# Design review: a minibinder against a bacterial radical SAM protein

The target was a bacterial radical SAM core domain-containing protein, possibly a single domain of it, and the binder was a 63-residue minibinder. Every structure and every judgment about binding here came from computation, with nothing measured in an experiment.

Target sequence: MDFLHLYGKCQLCPRGCGVNRLKEGKSAYSGFCGESQQLRVAYVGPHFGEEPPITGQNGSGTIFFTGCSLRCSYCQNYQISRDGLGKPMDMDALFRGVMEMMEKDKVHNVNLVTPDHFFPHAFQLVSLIRRSGSNLPVVWNLSGYQSLTLLEIAELFTDIYLPDFKYADPALSMRLSKCKDYPTLALEAIVEMVRQKGFLHVSDSGSELAKKGVLVRHLILPGQIENSLNALTTLFLEFGGRLPLSLMSQYTPALPQRHGELNRSVTREEFERVYSHAMDLGFEHLYVQFPDQKPPDRSPHSPFLPDFQRERPFLKQSPDF

Starting design: MLVKLVSVERMAPGLYLFTVNYKGRTITIPLYVPEDASDEEVEEAVRERVEDMNEIEEKIERR

In silico complex, binder last:
């Protein structure tokens, strides 16, 4: 089934831009995401920064699509989401790159990062992978800002959803991501994802590899703690304590922010308030980042800001090489 | 009885994940250490984080 015609009057995300992305010229790029129908990809390779049941020992096989339908002002991946870093790629080249990664790196899944505005190509890629005989889980790494119509189609192409739930406060979502309706739309999207796939199975050790389900992520923003408290309450009221939750507190300022509080990390006190609230509510399965933990100078991992201009965006470059 | 260590897994050079249980809850946490950290240094770093978690739980109990 071919979905490429959907670029012709684009409604792939809730922005609903209506742009004809099939045309030649600048008008094809005039939508919020900044992309035409030409597939553009920033990175294909293993990634070790997902939660344990996704990352495992060999990593998650990630594809980072260029552009973003949300373009948060604080995005750690701003080089691709805001600045549009990435290369044109035809589907045959992308498919071969993914198959090579699967064979070479023995990744545990195929993880589509921010694929929304390229859903038609993402569906085509998943079809090719499955026709090749692969049974690897397909992971959709999403902002929560999704169209229910496109999620209904995505059900056929998805095993695992990794949605963010960023904002419970409409004013905050407007200031930071230019969509006032994010809290409502994201919750509705996650309800649909859970209807399709259920909760991600979490073993007693927390590290058994996932095959199916939903794991929700929440990033704590410095100075915006009431938003986090309300986001956790909202998730708990909708799904109960069995919803697996990843609580992320290692926010790193990527670009100067107009809100001064976003120019610093989360404090220990801010983290403790949100963490205590999650415990008070009764979430049963948590993946937790502590804010005072950072890679030591000799760690092979970069401080939490990847550099997509490099061949290996997530690894520190040796100064001697 | 406070936080119980369940497992420690090396994910990459300098990156470990450890899992704890507390009153039926499973909590998994990343731990960054020097790439050349000894097993003993990793174990100490895990113990320090478990102590942090116990302090948070004690603060909650005092509320």
């Amino acid at each position: 089934m071919d979905f490429l015609h959907l670029y012709g009057k684009c409604q792939l995300c809730p922005r609903g831009c209506g742009v004809n992305r099939l045309k030649e010229g600048k008008s094809a790029y005039s939508g919020f995401c900044g992309e035409s129908q030409q597939l553009r990809v920033a990175y294909v390779g293993p990634h070790f920064g997902e939660e344990p049941p996704i990352t495992g020992q060999n990593g998650s096989g990630t594809i980072f699509f260029t552009g973003c339908s949300l373009r948060c002002s604080y995005c750690q991946n701003y080089q691709i989401s805001r600045d549009g870093l990435g290369k044109p790629m035809d589907m045959d080249a992308l498919f071969r790159g993914v198959m090579e990664m699967m064979e070479k790196d023995k990744v545990h899944n195929v993880n589509l990062v921010t694929p929304d505005h390229f859903f038609p190509h993402a569906f085509q890629l998943v079809s090719l992978i499955r026709r090749s005989g692969s049974n690897l889980p397909v992971v959709w790494n999403l902002s929560g800002y999704q169209s229910l119509t496109l999620l209904e189609i995505a059900e056929l192409f998805t095993d695992i959803y990794l949605p963010d739930f960023k904002y419970a406060d409409p004013a905050l979502s407007m200031r930071l991501s230019k969509c006032k309706d994010y809290p409502t739309l994201a919750l509705e999207a996650i309800v649909e994802m859970v209807r399709q796939k259920g909760f991600l199975h979490v073993s007693d050790s927390g590290s058994e590899l996932a095959k199916k389900g939903v794991l929700v992520r929440h990033l704590i923003l410095p100075g915006q703690i009431e938003n986090s408290l309300n986001a956790l309450t909202t998730l708990f009221l909708e799904f109960g304590g069995r919803l697996p939750l990843s609580l992320m507190s290692q926010y790193t300022p990527a670009l100067p922010q107009r809100h001064g509080e976003l120019n610093r990390s989360v404090t220990r006190e801010e983290f403790e308030r949100v963490y205590s609230h999650a415990m008070d509510l009764g979430f049963e399965h948590l993946y937790v980042q502590f804010p005072d933990q950072k890679p030591p100078d000799r760690s092979p991992h970069s401080p939490f800001l990847p550099d997509f201009q490099r061949e290996r965006p997530f690894l520190k470059q040796s100064p001697d090489f | 009885m406070l936080v119980k260590l369940v497992s420690v897994e090396r994910m990459a050079p300098g990156l470990y994940l450890f899992t704890v249980n507390y009153k039926g809850r499973t909590i998994t946490i990343p731990l960054y250490v020097p790439e050349d950290a000894s097993d003993e240094e990793v174990e100490e770093a895990v113990r320090e984080r478990v102590e942090d978690m116990n302090e948070i739980e004690e603060k909650i109990e005092r509320r």

The binder's third strand lay along a target strand, with binder T26 and T28 making backbone hydrogen bonds to target E284, L286 and V288. Its helix set I56 and I60 against a surface that included target Y275, M279 and F290, flanked by salt bridges. The first two strands reached toward target P52, G56 and S205.

## The sheet's margins and the helix

Step 1 was G14Y, at a binder loop glycine that grazed target S299 and P300. Predicted affinity was essentially unchanged, and the starting sequence remained the working design. The tyrosine reached target H301, but contacts with target P296 and R298 disappeared elsewhere, perhaps offsetting it.

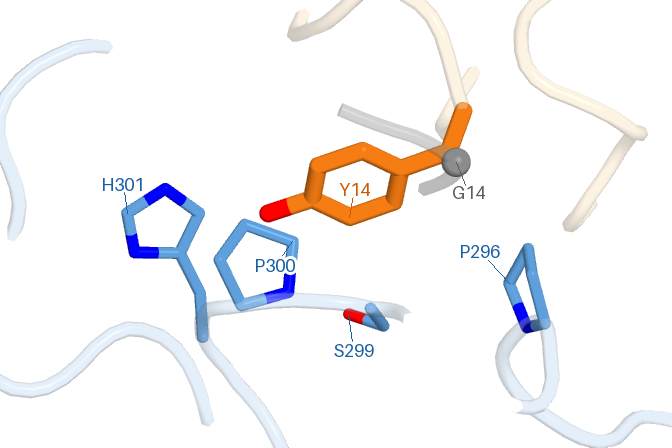
G14Y near target P296, S299, P300 and H301, with the old side chain gray, the new one orange and target residues blue. Only one of the repeated predictions is pictured each time, with dashes for its possible hydrogen bonds; the discussion ignores those that don't recur across predictions.

Step 2, R25L, replaced an arginine that hydrogen-bonded to the backbone of target M279 and lay against target M279 and E284. Predicted affinity fell, so arginine stayed. Leucine touched target M279 and G282, but its side chain cannot donate a hydrogen bond, which probably accounted for the loss.

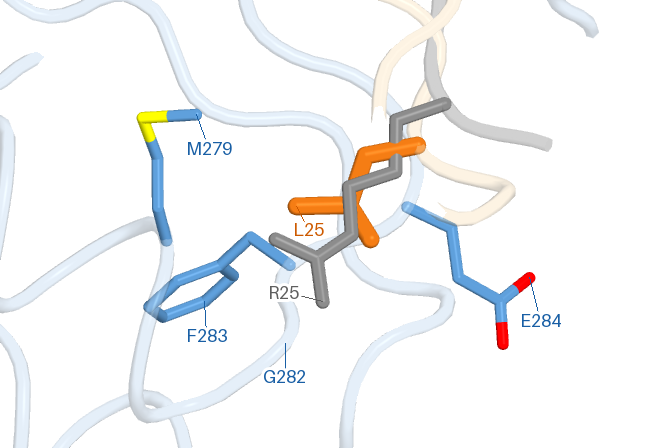
R25L beside target M279, G282 and E284.

In step 3, E57I changed a helix glutamate in light contact with target Y275 and M279. Predicted affinity fell sharply, and the mutation was dropped. The variant could not be placed reliably on the target. Such light contacts did not explain so large an effect, though a β-branched, nonpolar residue may have suited this helix position poorly.

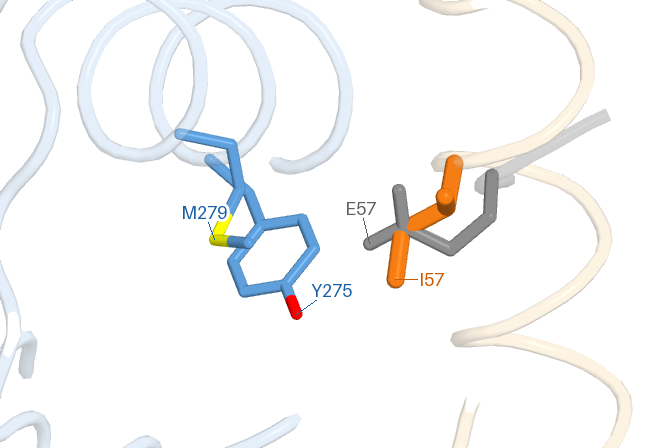
E57I with target Y275 and M279.

Step 4 combined A12I, D52S and R63K. Binder A12 had skimmed target H301, while binder D52 and R63 formed salt bridges with target R268 and D280, respectively. A steep fall in predicted affinity ruled out the set. No dependable bound structure emerged, and the damage could not be assigned to any one mutation.

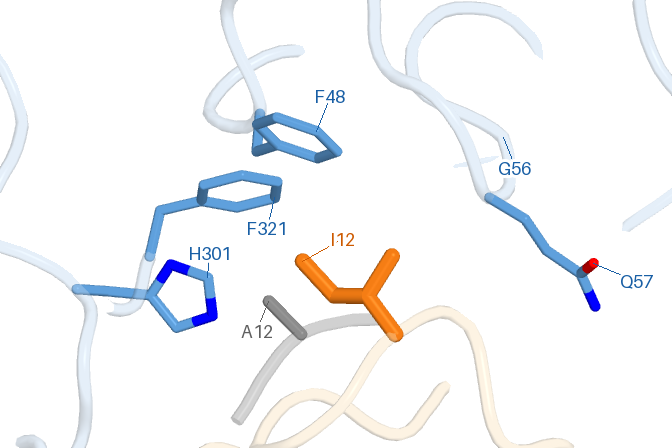
A12I among target F48, G56, Q57 and H301.

## The second and third strands

Step 5 made I29V, shortening a third-strand side chain that rested on target F290. Predicted affinity rose, and valine entered the working design. It touched the same phenylalanine, so the contacts offered no explanation. The smaller residue, still well suited to a strand, may simply have fitted more comfortably.

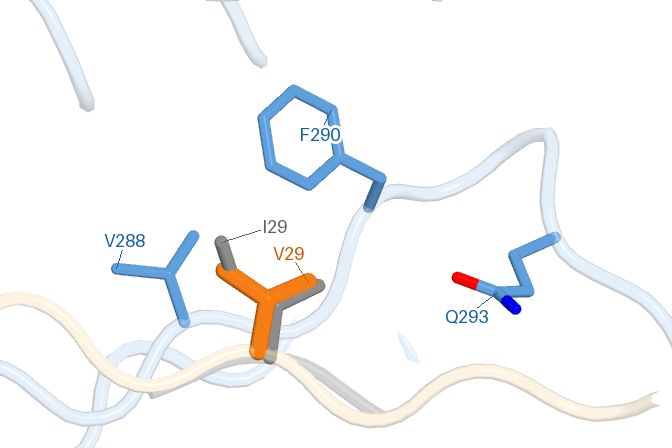
I29V near target V288, F290 and Q293.

Step 6, L17W, enlarged a second-strand residue that sat against target P52. The rise in predicted affinity was large, and tryptophan was carried forward alongside V29. Its ring met target E51 and Y287 as well as P52, while binder Y32 gained contact with target K294 and P296. Aromatic faces often stack favorably on proline, a plausible source of the gain.

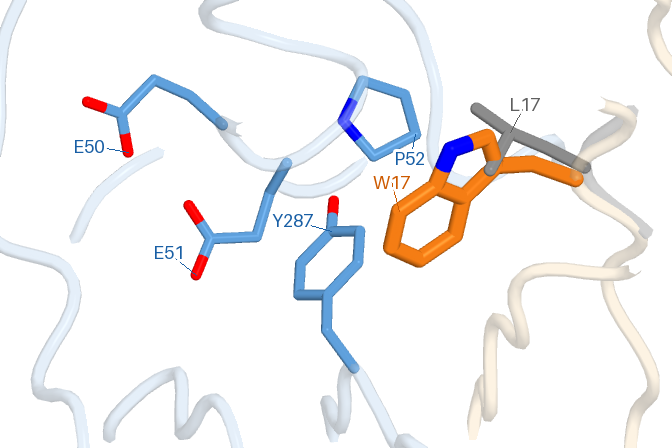
L17W with target E50, E51, P52 and Y287.

## The helix face and the sheet

Step 7 brought together S7L, R25G and D52W. Binder S7 and R25 had hydrogen-bonded to the target backbone at S205 and M279, respectively, and binder D52 had paired with target R268. Predicted affinity fell, and none was kept. The tryptophan spread across target R268, F271, E272, F290 and P291, but both hydrogen bonds and the original salt bridge were gone. The added packing apparently did not compensate, although the individual effects could not be separated.

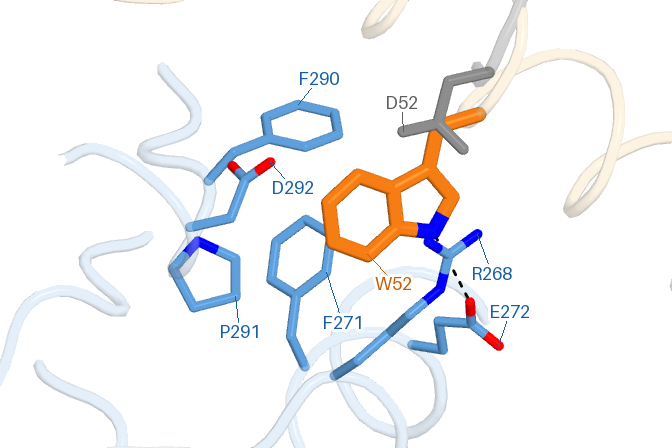
D52W among target R268, F271, E272, F290 and P291.

Step 8, Y32F, removed the hydroxyl from a ring lying along the target loop from Q293 to P296. Predicted affinity held level, leaving tyrosine in the working design. Phenylalanine contacted target K294, P295 and F304, suggesting that this loop accepted an aromatic ring with or without the hydroxyl.

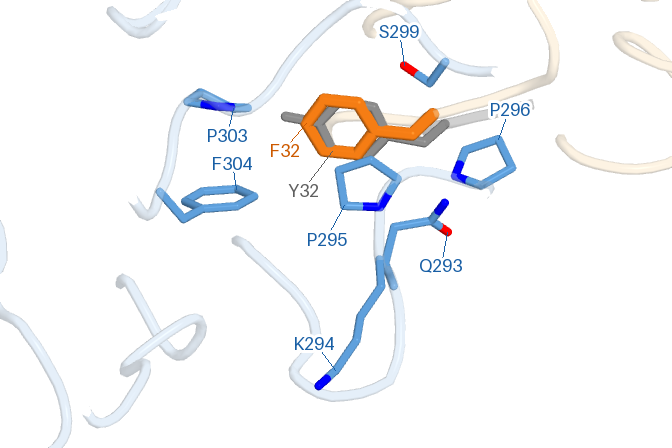
Y32F beside target Q293, K294, P295, P296 and F304.

In step 9, P30Q replaced a third-strand proline that touched target Q289. There was no appreciable change in predicted affinity, and the mutation was set aside. Glutamine has the backbone NH that proline lacks, and it formed a backbone hydrogen bond with target V288. Losses elsewhere, including the contact between binder I27 and target V288, may have cancelled that benefit.

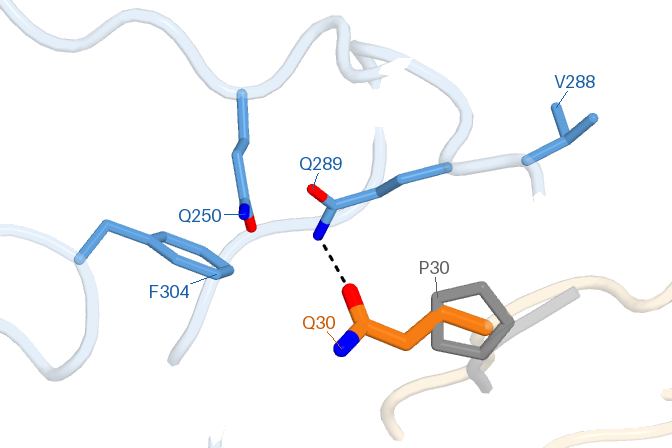
P30Q near target Q250, V288, Q289 and F304.

Step 10 was W17Y, at the tryptophan covering target E51, P52 and Y287. Predicted affinity stayed about the same, and tryptophan was retained. Tyrosine touched only target P52, just as the original leucine had. This suggested that the aromatic ring mattered more than tryptophan's extra reach.

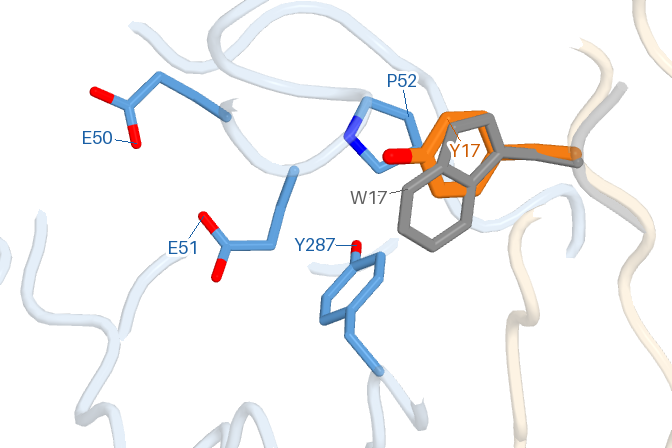
W17Y with target E50, E51, P52 and Y287.

Step 11, M53L, altered a helix methionine that leaned on target F290. With predicted affinity steady, the working design kept methionine. Leucine met target Y275 as well as F290, while binder I27 traded contact with target L286 for target Y275. Either hydrophobic side chain seemed adequate here.

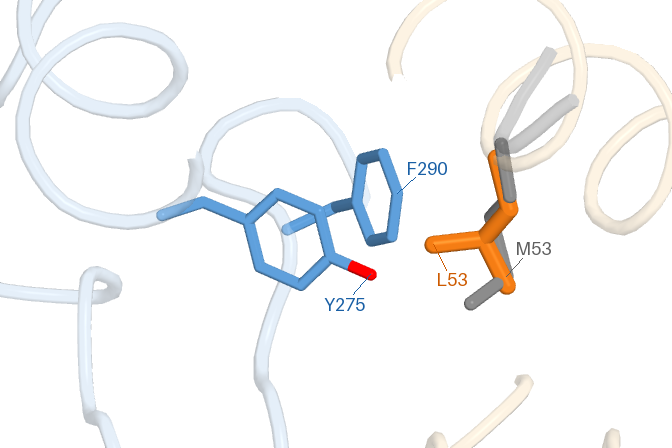
M53L beside target Y275 and F290.

Step 12 introduced D52L, changing only the aspartate paired with target R268. Predicted affinity fell, and aspartate stayed. Leucine lay against target R268 and F290 but offered no countercharge. The lost salt bridge was the likely cause, consistent with the falls for the combinations containing serine or tryptophan at this position.

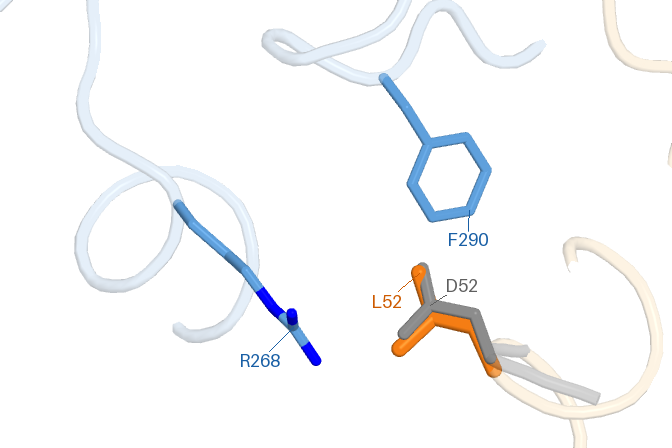
D52L with target R268 and F290.

## The strand pairing and its surroundings

Step 13 combined W17I, L31N and R49E. Binder W17 had covered the patch around target P52, and binder L31 had brushed target Q293. Binder R49 had touched target F290 and bridged to target D292, close to the like charge of target R268. Predicted affinity fell steeply, and the set was discarded. There was no trustworthy bound arrangement to inspect. Loss of the aromatic ring, a polar residue in the strand and the charge reversal were all possible causes.

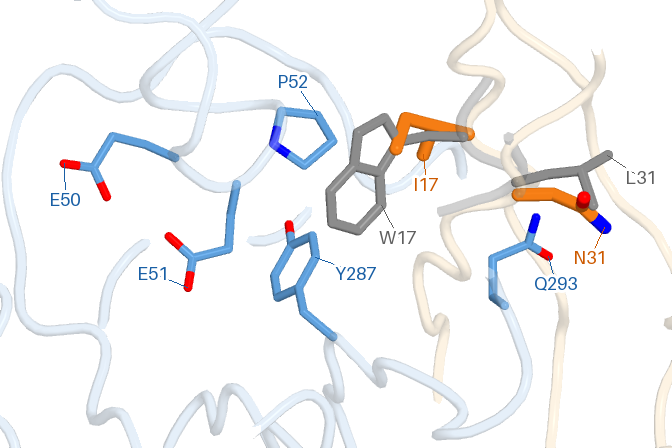
W17I and L31N laid onto the working design's pose, with target E51, P52, Y287 and Q293.

Step 14 joined P30Q, Y32F and E57H. In the working design, binder P30 touched target Q289, binder Y32 lay along target Q293 to P296, and binder E57 hydrogen-bonded to target Y275 while touching target M279. Predicted affinity rose, and all three were carried forward.

Binder Q30 paired with the backbone of target V288, and binder F32 reached target F304. Histidine kept the hydrogen bond to target Y275, something isoleucine could not have offered, and added packing against that residue. Since the other two mutations had been neutral separately, E57H was a plausible contributor, but it was never tested alone and the gain may have required the combination.

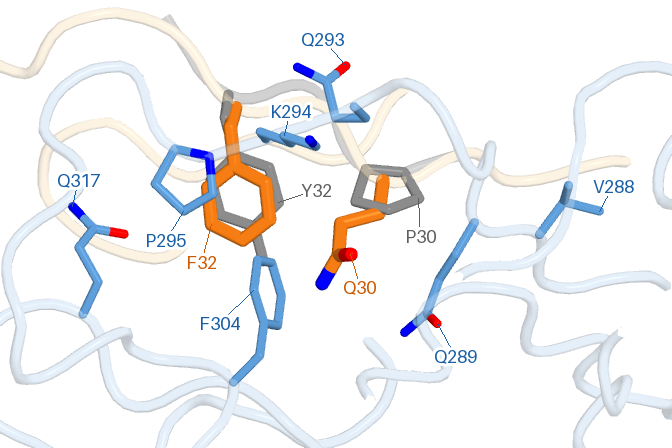
Y32F and P30Q among target V288, Q289, Q293, K294, P295 and F304.

Step 15 comprised W17V, P34L and I56K. Binder W17 had contacted target E51, P52 and Y287, binder P34 had just reached target P296, and binder I56 had nestled among target E272, Y275 and F290. The fall in predicted affinity was large, so the working design stood.

Valine touched only target P52, and leucine found no lasting contact. Lysine formed a salt bridge with target E272, but binder K59 lost its own bridge to that residue, and position 56 no longer reached target F290. Weaker packing in both the sheet and the helix was a reasonable explanation, with the shares unknown.

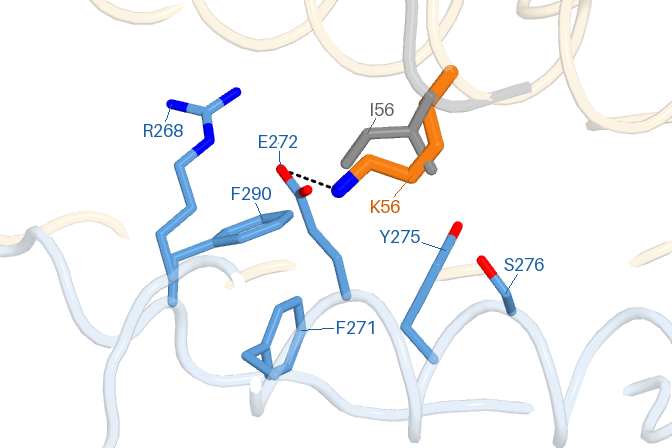
I56K near target E272, Y275, S276 and F290.

## The binder's C-terminus

Step 16, R63M, replaced the arginine that formed a salt bridge with target D280. Predicted affinity hardly moved, and arginine was retained. Methionine made no persistent contact with the target, implying that this peripheral bridge contributed little.

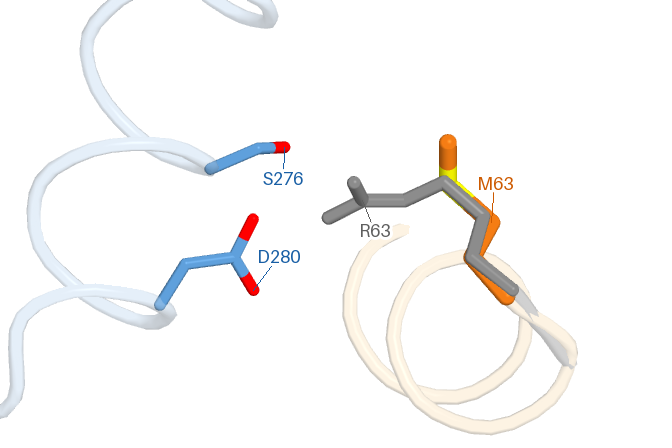
R63M with target S276 and D280.

## The interface as a whole

The best design was the one from step 14, carrying L17W, I29V, P30Q, Y32F and E57H. Its predicted affinity was far above that of the start, and its interface was modelled with confidence.

Final design: MLVKLVSVERMAPGLYWFTVNYKGRTITVQLFVPEDASDEEVEEAVRERVEDMNEIHEKIERR

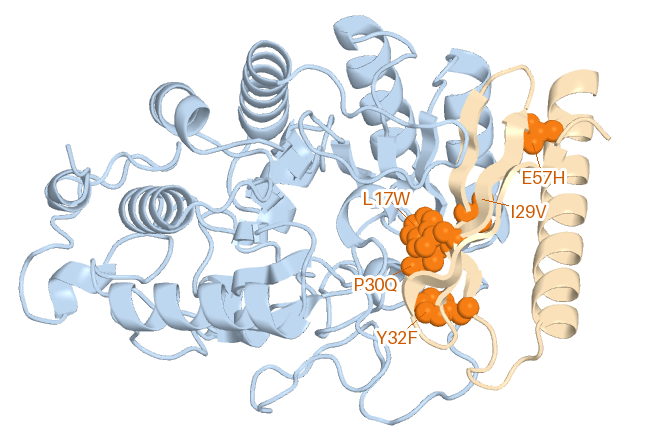
The whole final complex, with the target pale blue, the binder pale orange and side chains that differ from the start as orange spheres.

The predictions favored a binder strand paired with the backbone of target E284, L286 and V288, here through binder positions 26, 28 and 30. They preferred an aromatic residue at binder position 17 over target P52, and valine rather than isoleucine at binder position 29 beside target F290. Either tyrosine or phenylalanine served at binder position 32.

Along the binder helix, the favored design kept hydrophobic residues at 53, 56 and 60, with a side chain at 57 able to hydrogen-bond to target Y275. The predictions also favored keeping binder R25 on the backbone of target M279 and binder D52 opposite target R268, whereas the charge at binder position 63 appeared dispensable.

The clearest changes to avoid were leucine at binder position 25 or 52 and isoleucine at 57, each of which replaced a charged residue with a nonpolar one and lowered predicted affinity. Valine or isoleucine at 17, glutamate at 49 and lysine at 56 also warranted caution, though they were tested only in combinations.